# Mutating an antibody Fv against a bacterial UPF0033 protein

The starting design is an antibody Fv that lies across helices and loops of its target, a bacterial UPF0033 domain-containing protein. All structures and binding outcomes here are computed predictions, and none has been measured.

Target sequence: MNGIKPDKVQESVGQACPMPIVHMAKNMRTMSAGQVLEIKADDEGAHADIRSWCEQTGNEFLGEEDAGEYFRYFVRRKA

Starting design: VH: QVQLQQSGADLVRPGASVKLSCTASGFTMTRIYIHWVKQRPEQGLEWIGRIFARTQEAKYAPKFQDKATLTADTSSNTAYLQLSSLTSEDTAVYYCGRFDPGDSWGQGTTLTVSS VL: DIVMTQSQKLMSTSVGDRVSITCKASQILDDVVAWYQQKPGQSPKPLIYLQSFRNTGVPDRFTGSGSGTDFTLTINNVQSDDLADYFCLQESENSYTFGAGTKLELK

Modelled complex:
Amino acid sequence: MNGIKPDKVQESVGQACPMPIVHMAKNMRTMSAGQVLEIKADDEGAHADIRSWCEQTGNEFLGEEDAGEYFRYFVRRKA
Amino acid sequence: QVQLQQSGADLVRPGASVKLSCTASGFTMTRIYIHWVKQRPEQGLEWIGRIFARTQEAKYAPKFQDKATLTADTSSNTAYLQLSSLTSEDTAVYYCGRFDPGDSWGQGTTLTVSS
Amino acid sequence: DIVMTQSQKLMSTSVGDRVSITCKASQILDDVVAWYQQKPGQSPKPLIYLQSFRNTGVPDRFTGSGSGTDFTLTINNVQSDDLADYFCLQESENSYTFGAGTKLELK
């Protein structure tokens, strides 16, 4: 992701869906508005799940990056 | 459309082994976790385990550790559930599927273990 | 291991009613509860994830609620198409366990 610096990194490699989403929801509760969470996950299904969760909660999906062994997802906590 | 197609109904004898299949269409299962679930009318749904096809890493519920073996073949886009030492307790419908908000399960495979 | 108990095996209802299906966990859960619908001869269909979020295409008359050990699926304005079996599922890190199910039938 184009120079985005996360405020927190979530380690979810080896976690089948929905566990990355569960942990994302928990992390978001501890984060301040405008902060960015990076989620590392290897389940390709997490892409759709994270977007759906963001749409339902109003949090911003910033993008994703394929890092080979895992994906990097970036979500901004809503204002 | 993402779909999981399961093998047809099977009738087997006690003591034998069987291998059930689950083929993905509309996506490549290489980087997807595939789960397997057993359903009997009176015992409901039981999670068997799950596999990540790229690494072949599988995890099992304790009850199924010595009963089930999960494998996947990325070249055929197919996951497999092998059940060993079959007994009447293994008579059930077996589903493959994904536990995420946007996906569905296969149609199920009925396995009957009978003498 | 976490046990999920659905105390009602069978519930009778009429079209237009509001029904609540309950699920009790043997220990406190951190909102990792899902609900599934299953019609005769069909595979389970996801309805609710993370206790209260609807899956894509699920009508808003299905709502999930609860916390701790007590979780509820509520169906408002029941339709004939809602007559099915309903299962709760907990999805903790090392355990996936289903409730035994609640059958919703027309009376």

Residues are numbered sequentially along each chain. The heavy chain faces an acidic surface: its Arg31, Ile32, Tyr33 and Phe52 gather around target Asp42, Asp43 and Glu44, while its Asp100 and Pro101 meet target Asp49. The light chain covers target Pro18 and nearby helices, pairing its Asp30 with target Lys26 and resting its Phe53 against target Trp53, Gln56 and Thr57.

Candidate 1. With heavy-chain Tyr33→His/light-chain Asp30→Glu, predicted affinity rises. The CDR-H1 tyrosine spreads over target Gly14, Gln15, Ala16, Asp42 and Asp43, hydrogen-bonding to Asp42. Histidine touches only Ala16 and Asp43, but bonds to the latter through both backbone and side chain. In CDR-L1, glutamate preserves the salt bridge to target Lys26, and elsewhere heavy-chain Arg31 gains one to target Glu44. A better fit to the acidic loop may be responsible, though neither mutation is tested alone. Both enter the baseline, the best design so far.

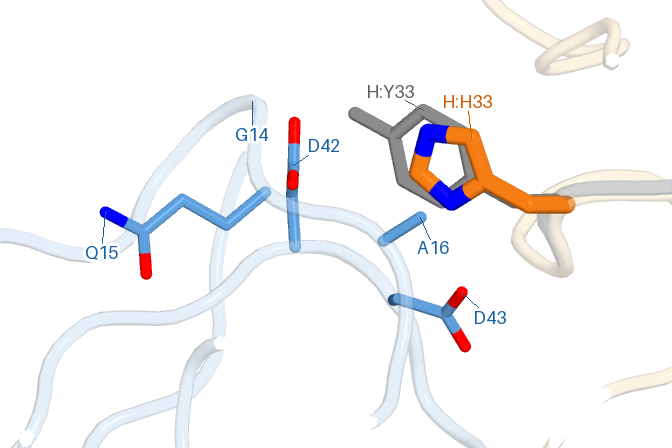
Heavy-chain Tyr33→His, with the old side chain gray, the new one orange, and target Gly14, Gln15, Ala16, Asp42 and Asp43 blue. Throughout, dashed lines are the polar contacts of just the one model drawn; the description keeps to bonds found in a majority of the models.

Candidate 2. Heavy-chain Phe52→Trp is expected to give a much weaker binder. Either ring at this CDR-H2 position lies against target Asp42 and Asp43, and heavy-chain Arg54 even gains a salt bridge to target Glu69. The contacts do not explain the loss, although the larger indole may be hard to accommodate. Phenylalanine stays.

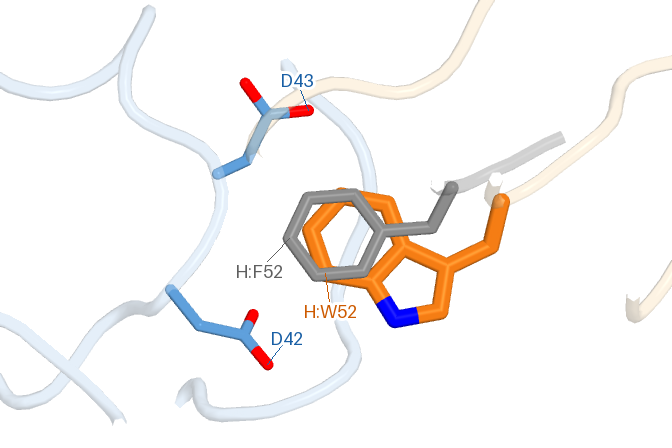
Heavy-chain Phe52→Trp beside target Asp42 and Asp43.

Candidate 3. The combination heavy-chain Arg50→Tyr/heavy-chain Arg54→Tyr/light-chain Glu91→Asp is predicted to bind far worse. In the baseline, these residues respectively touch target Ala16, form a salt bridge with target Asp42 and lean on target Pro18. The mutant cannot be placed reliably on the target, so its contacts are unknown. Removing two positive charges from CDR-H2 near an acidic loop could be costly, as could shortening the CDR-L3 side chain. The baseline stands.

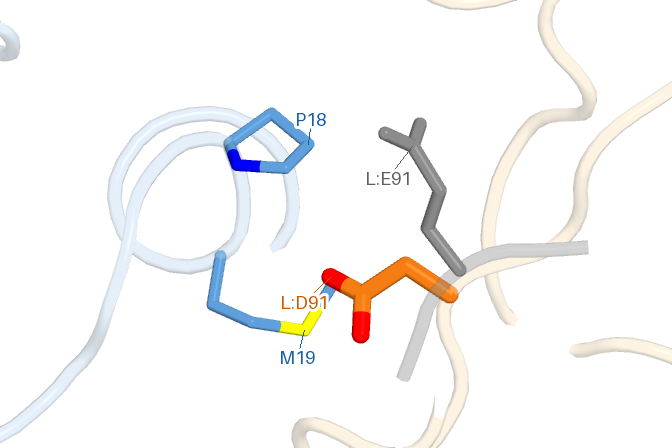
Light-chain Glu91→Asp near target Pro18 and Met19, with the candidate superimposed on the baseline pose.

Candidate 4. Light-chain Asn55→Tyr leaves predicted affinity about the same. Neither residue at this CDR-L2 position makes a lasting contact with the target. A new hydrogen bond from light-chain Tyr49 to the backbone of target Trp53 brings no evident benefit, and asparagine is retained.

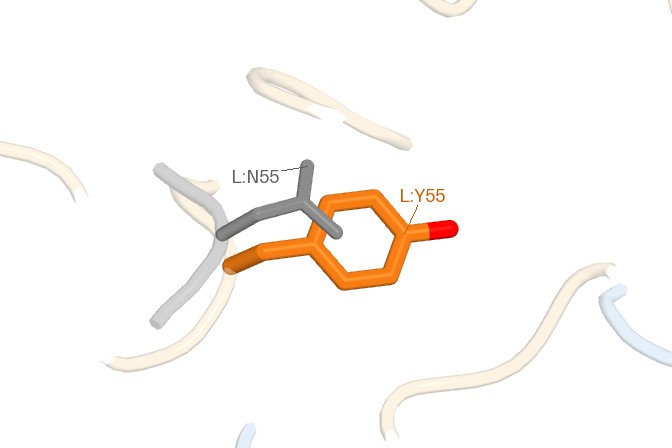
Light-chain Asn55→Tyr, with no target residue close enough to draw.

Candidate 5. The heavy-chain Ile32→Leu mutant is predicted to bind about as well as the baseline. Both isomers sit against target Glu44, suggesting that this CDR-H1 site accepts either branching pattern in an aliphatic side chain of this size. Isoleucine remains.

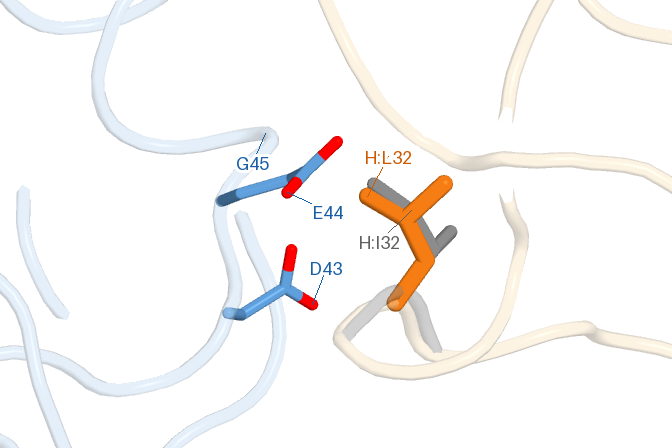
Heavy-chain Ile32→Leu beside target Asp43, Glu44 and Gly45.

Candidate 6. Heavy-chain Pro101→Phe is expected to give a stronger binder. The CDR-H3 proline touches target Ala48 and Asp49, whereas phenylalanine lies against target Asp49 and Ser52 and makes a backbone hydrogen bond to Asp49. Replacing proline frees a backbone NH, and the aromatic ring offers more surface to the helix, so either feature may help. Heavy-chain Arg31 loses its packing against target Glu44, and light-chain Tyr49 its hydrogen bond to target Ser52, but the candidate becomes the baseline.

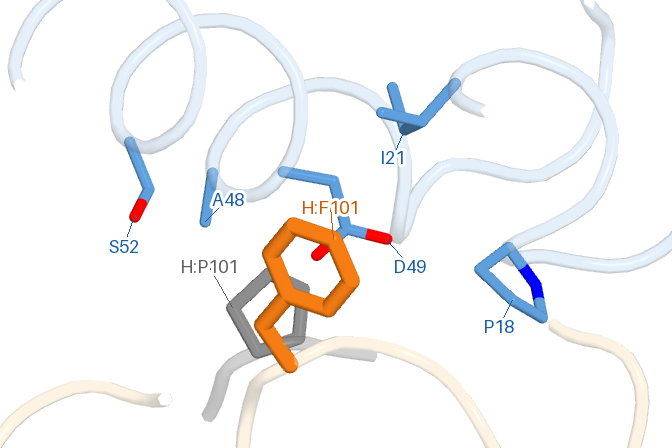
Heavy-chain Pro101→Phe among target Pro18, Ile21, Ala48, Asp49 and Ser52.

Candidate 7. With heavy-chain Arg54→Tyr/Asp100→Gly/Gly102→Glu, the Fv is predicted to bind better. Arginine only grazes target Glu69, while tyrosine rests against it and forms a hydrogen bond. The CDR-H3 aspartate touches target Cys17 and Gly45 but holds its negative charge near target Asp43 and Asp49, so glycine plausibly trades contact for relief from repulsion. The new glutamate reaches target Ala48 from a position that had no stable contact. Heavy-chain Phe101 now meets that alanine too, while heavy-chain Arg31 leaves target Asp66 and Phe71 and settles back against Glu44. No single mutation can be credited, and all three are carried forward.

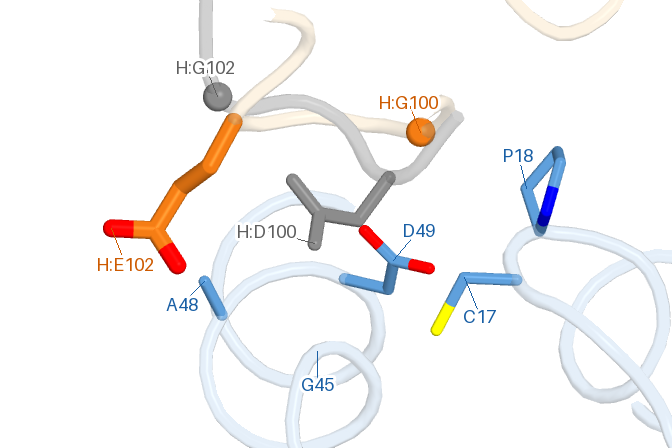
Heavy-chain Asp100→Gly/Gly102→Glu with target Cys17, Pro18, Gly45, Ala48 and Asp49.

Candidate 8. After heavy-chain Arg31→Tyr/light-chain Tyr96→Leu, predicted affinity falls sharply. Arginine lies along target Glu44, shares a backbone-to-backbone hydrogen bond with it and also bonds to the backbone of target Gly68. Its replacement merely brushes target Asp43. The CDR-L3 mutation removes only a marginal contact with target Ala16, so losing arginine is the likelier cause, though the two are not separated. Neither is kept.

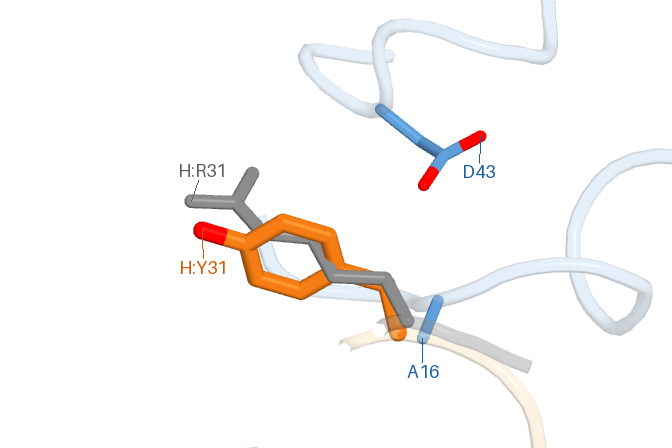
Heavy-chain Arg31→Tyr near target Ala16 and Asp43, with the baseline binder superimposed on the candidate's pose.

Candidate 9. The heavy-chain Ile32→Ser mutant is predicted to bind worse. Serine gives up isoleucine's contact with target Glu44 and scarcely reaches target Asp43, to which heavy-chain His33 loses its backbone hydrogen bond. Since leucine is tolerated here, the site seems to need nonpolar bulk that serine lacks. The baseline keeps isoleucine.

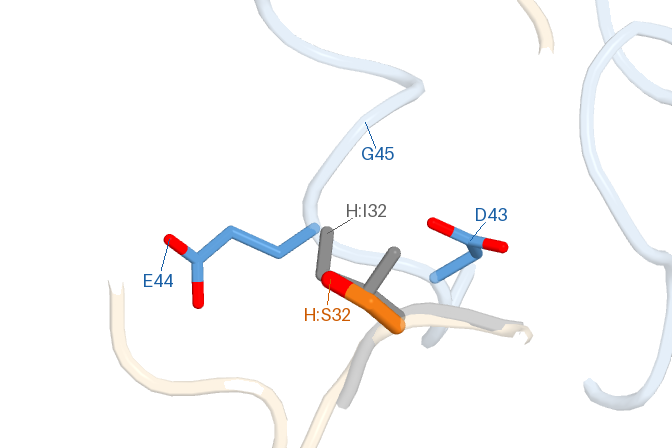
Heavy-chain Ile32→Ser beside target Asp43, Glu44 and Gly45.

Candidate 10. Heavy-chain His33→Asp lowers predicted affinity greatly. Histidine contacts target Ala16 and hydrogen-bonds to target Asp43, whereas the mutant has no dependable modelled position on the target. A carboxylate here would probably repel the acidic loop, a problem neither histidine nor the original tyrosine poses. Histidine is retained.

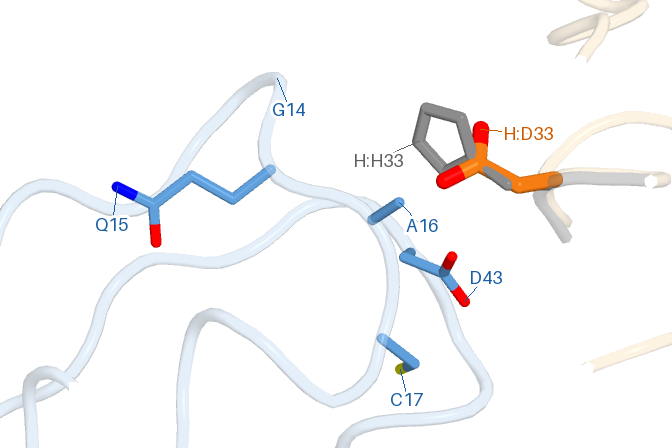
Heavy-chain His33→Asp near target Gly14, Gln15, Ala16, Cys17 and Asp43, with the candidate superimposed on the baseline pose.

Candidate 11. An Fv carrying heavy-chain Ile32→Ser/heavy-chain Gln56→Gly/light-chain Ser95→Pro is expected to be a far weaker binder. Serine again fails to sit firmly against target Glu44, and the backbone bond from heavy-chain His33 to target Asp43 disappears. Heavy-chain Phe101 also loses target Ala48, although some contacts form elsewhere. The other two sites hold no persistent target contact before or after. Because the drop exceeds that for serine alone, glycine or proline may be disturbing the shape of CDR-H2 or CDR-L3. The set is discarded.

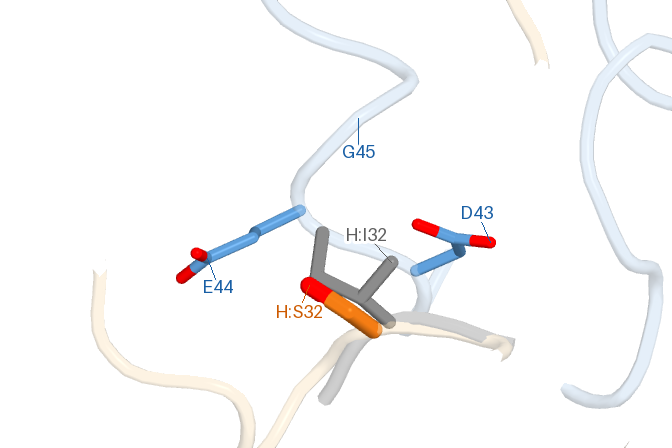
Heavy-chain Ile32→Ser in this candidate, with target Asp43, Glu44 and Gly45.

Candidate 12. With light-chain Glu91→Gln, predicted affinity is essentially unchanged. Both side chains lean on target Pro18, so this CDR-L3 contact appears not to require a charge. Among several shifts elsewhere, heavy-chain His33 loses its backbone bond to target Asp43, a warning against blaming that bond alone for the serine results. Glutamate stays.

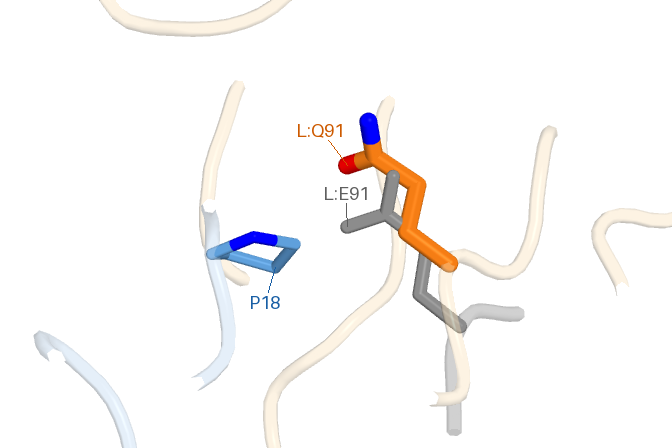
Light-chain Glu91→Gln beside target Pro18.

Candidate 13. Heavy-chain Ala53→Pro is expected to give a comparable binder. Neither CDR-H2 residue engages the target consistently, and the loop seems to tolerate proline's rigidity. Light-chain Glu30 loses its packing against target Lys26 at no apparent cost. The mutation is not adopted.

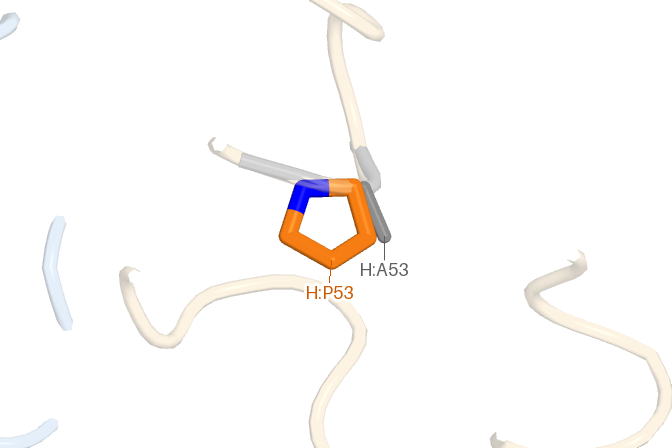
Heavy-chain Ala53→Pro, with no target residue near enough to show.

Candidate 14. Light-chain Asn55→Tyr, now made in the current baseline, again has little effect on predicted affinity. The position still lacks a stable target contact. Light-chain Tyr49 and Glu93 gain hydrogen bonds to target Gln56 and Gln15 respectively, while light-chain Leu50 parts from target Pro18. The baseline is unaltered.

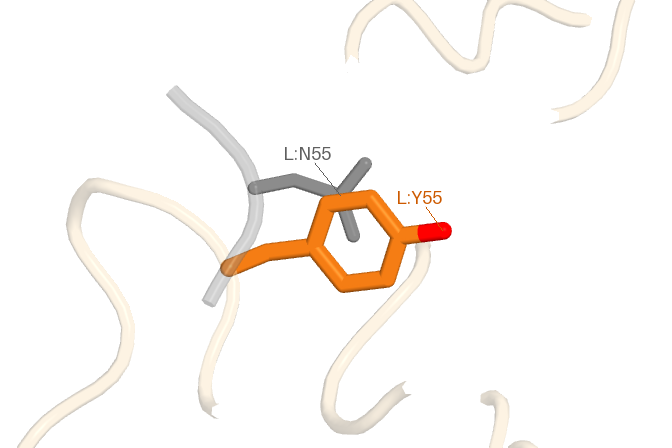
Light-chain Asn55→Tyr, with no target residue within drawing range.

Candidate 15. The heavy-chain Glu57→Asp mutant is predicted to bind much as before. The mutation shortens a CDR-H2 side chain while preserving its charge, and neither form stays in touch with the target. It is not carried forward.

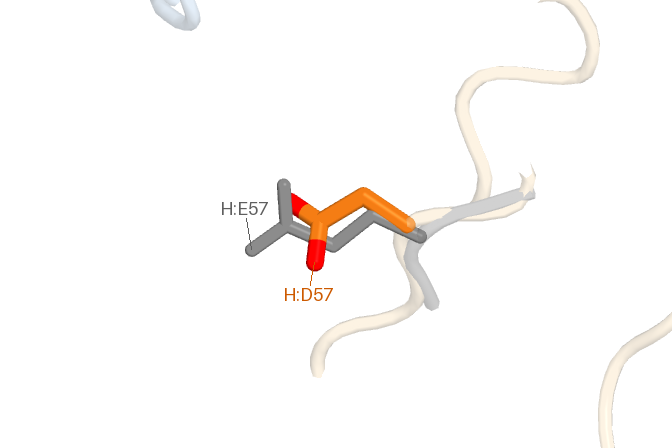
Heavy-chain Glu57→Asp, with no target residue close enough to appear.

The best design overall is candidate 7, which is predicted to bind far better than the starting Fv. It carries heavy-chain Tyr33→His/Arg54→Tyr/Asp100→Gly/Pro101→Phe/Gly102→Glu and light-chain Asp30→Glu.

Final design: VH: QVQLQQSGADLVRPGASVKLSCTASGFTMTRIHIHWVKQRPEQGLEWIGRIFAYTQEAKYAPKFQDKATLTADTSSNTAYLQLSSLTSEDTAVYYCGRFGFEDSWGQGTTLTVSS VL: DIVMTQSQKLMSTSVGDRVSITCKASQILEDVVAWYQQKPGQSPKPLIYLQSFRNTGVPDRFTGSGSGTDFTLTINNVQSDDLADYFCLQESENSYTFGAGTKLELK

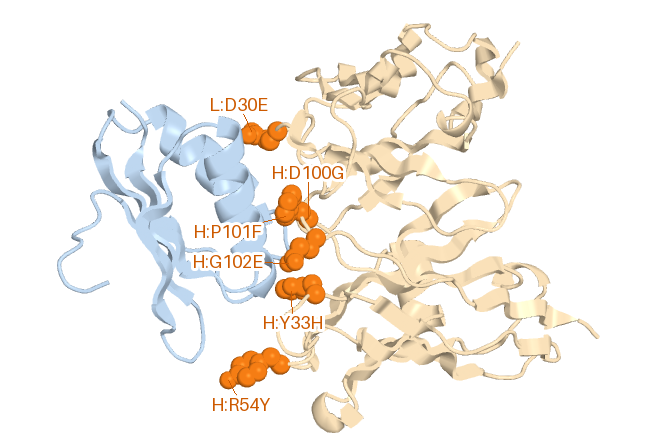
The whole final complex, with the target pale blue, the binder pale orange and side chains that differ from the start as orange spheres.

The predictions favor a binder that holds the target's Asp42–Glu44 loop with four heavy-chain residues: arginine at 31, a bulky aliphatic side chain at 32, a hydrogen-bonding histidine at 33 and phenylalanine at 52. Against the target helix bearing Asp49 and Ser52, they prefer phenylalanine to proline at heavy-chain 101. Heavy-chain Tyr54, Gly100 and Glu102 are favored as a group, which suggests that the placement of negative charge matters more than its total. In the modelled light chain, Glu30 and Asp31 pair with target Lys26 and Arg29, Tyr49, Leu50 and Phe53 supply aromatic and nonpolar surface, and position 91 accepts glutamate or glutamine.

In the heavy chain, the predictions argue against serine at 32, aspartate at 33 and tryptophan at 52. Less certainly, because the mutations come in combinations, they discourage replacing heavy-chain Arg31 or Arg50 and introducing glycine at heavy-chain 56 with proline at light-chain 95. The single mutations tried outside the contact surface bring no predicted gain.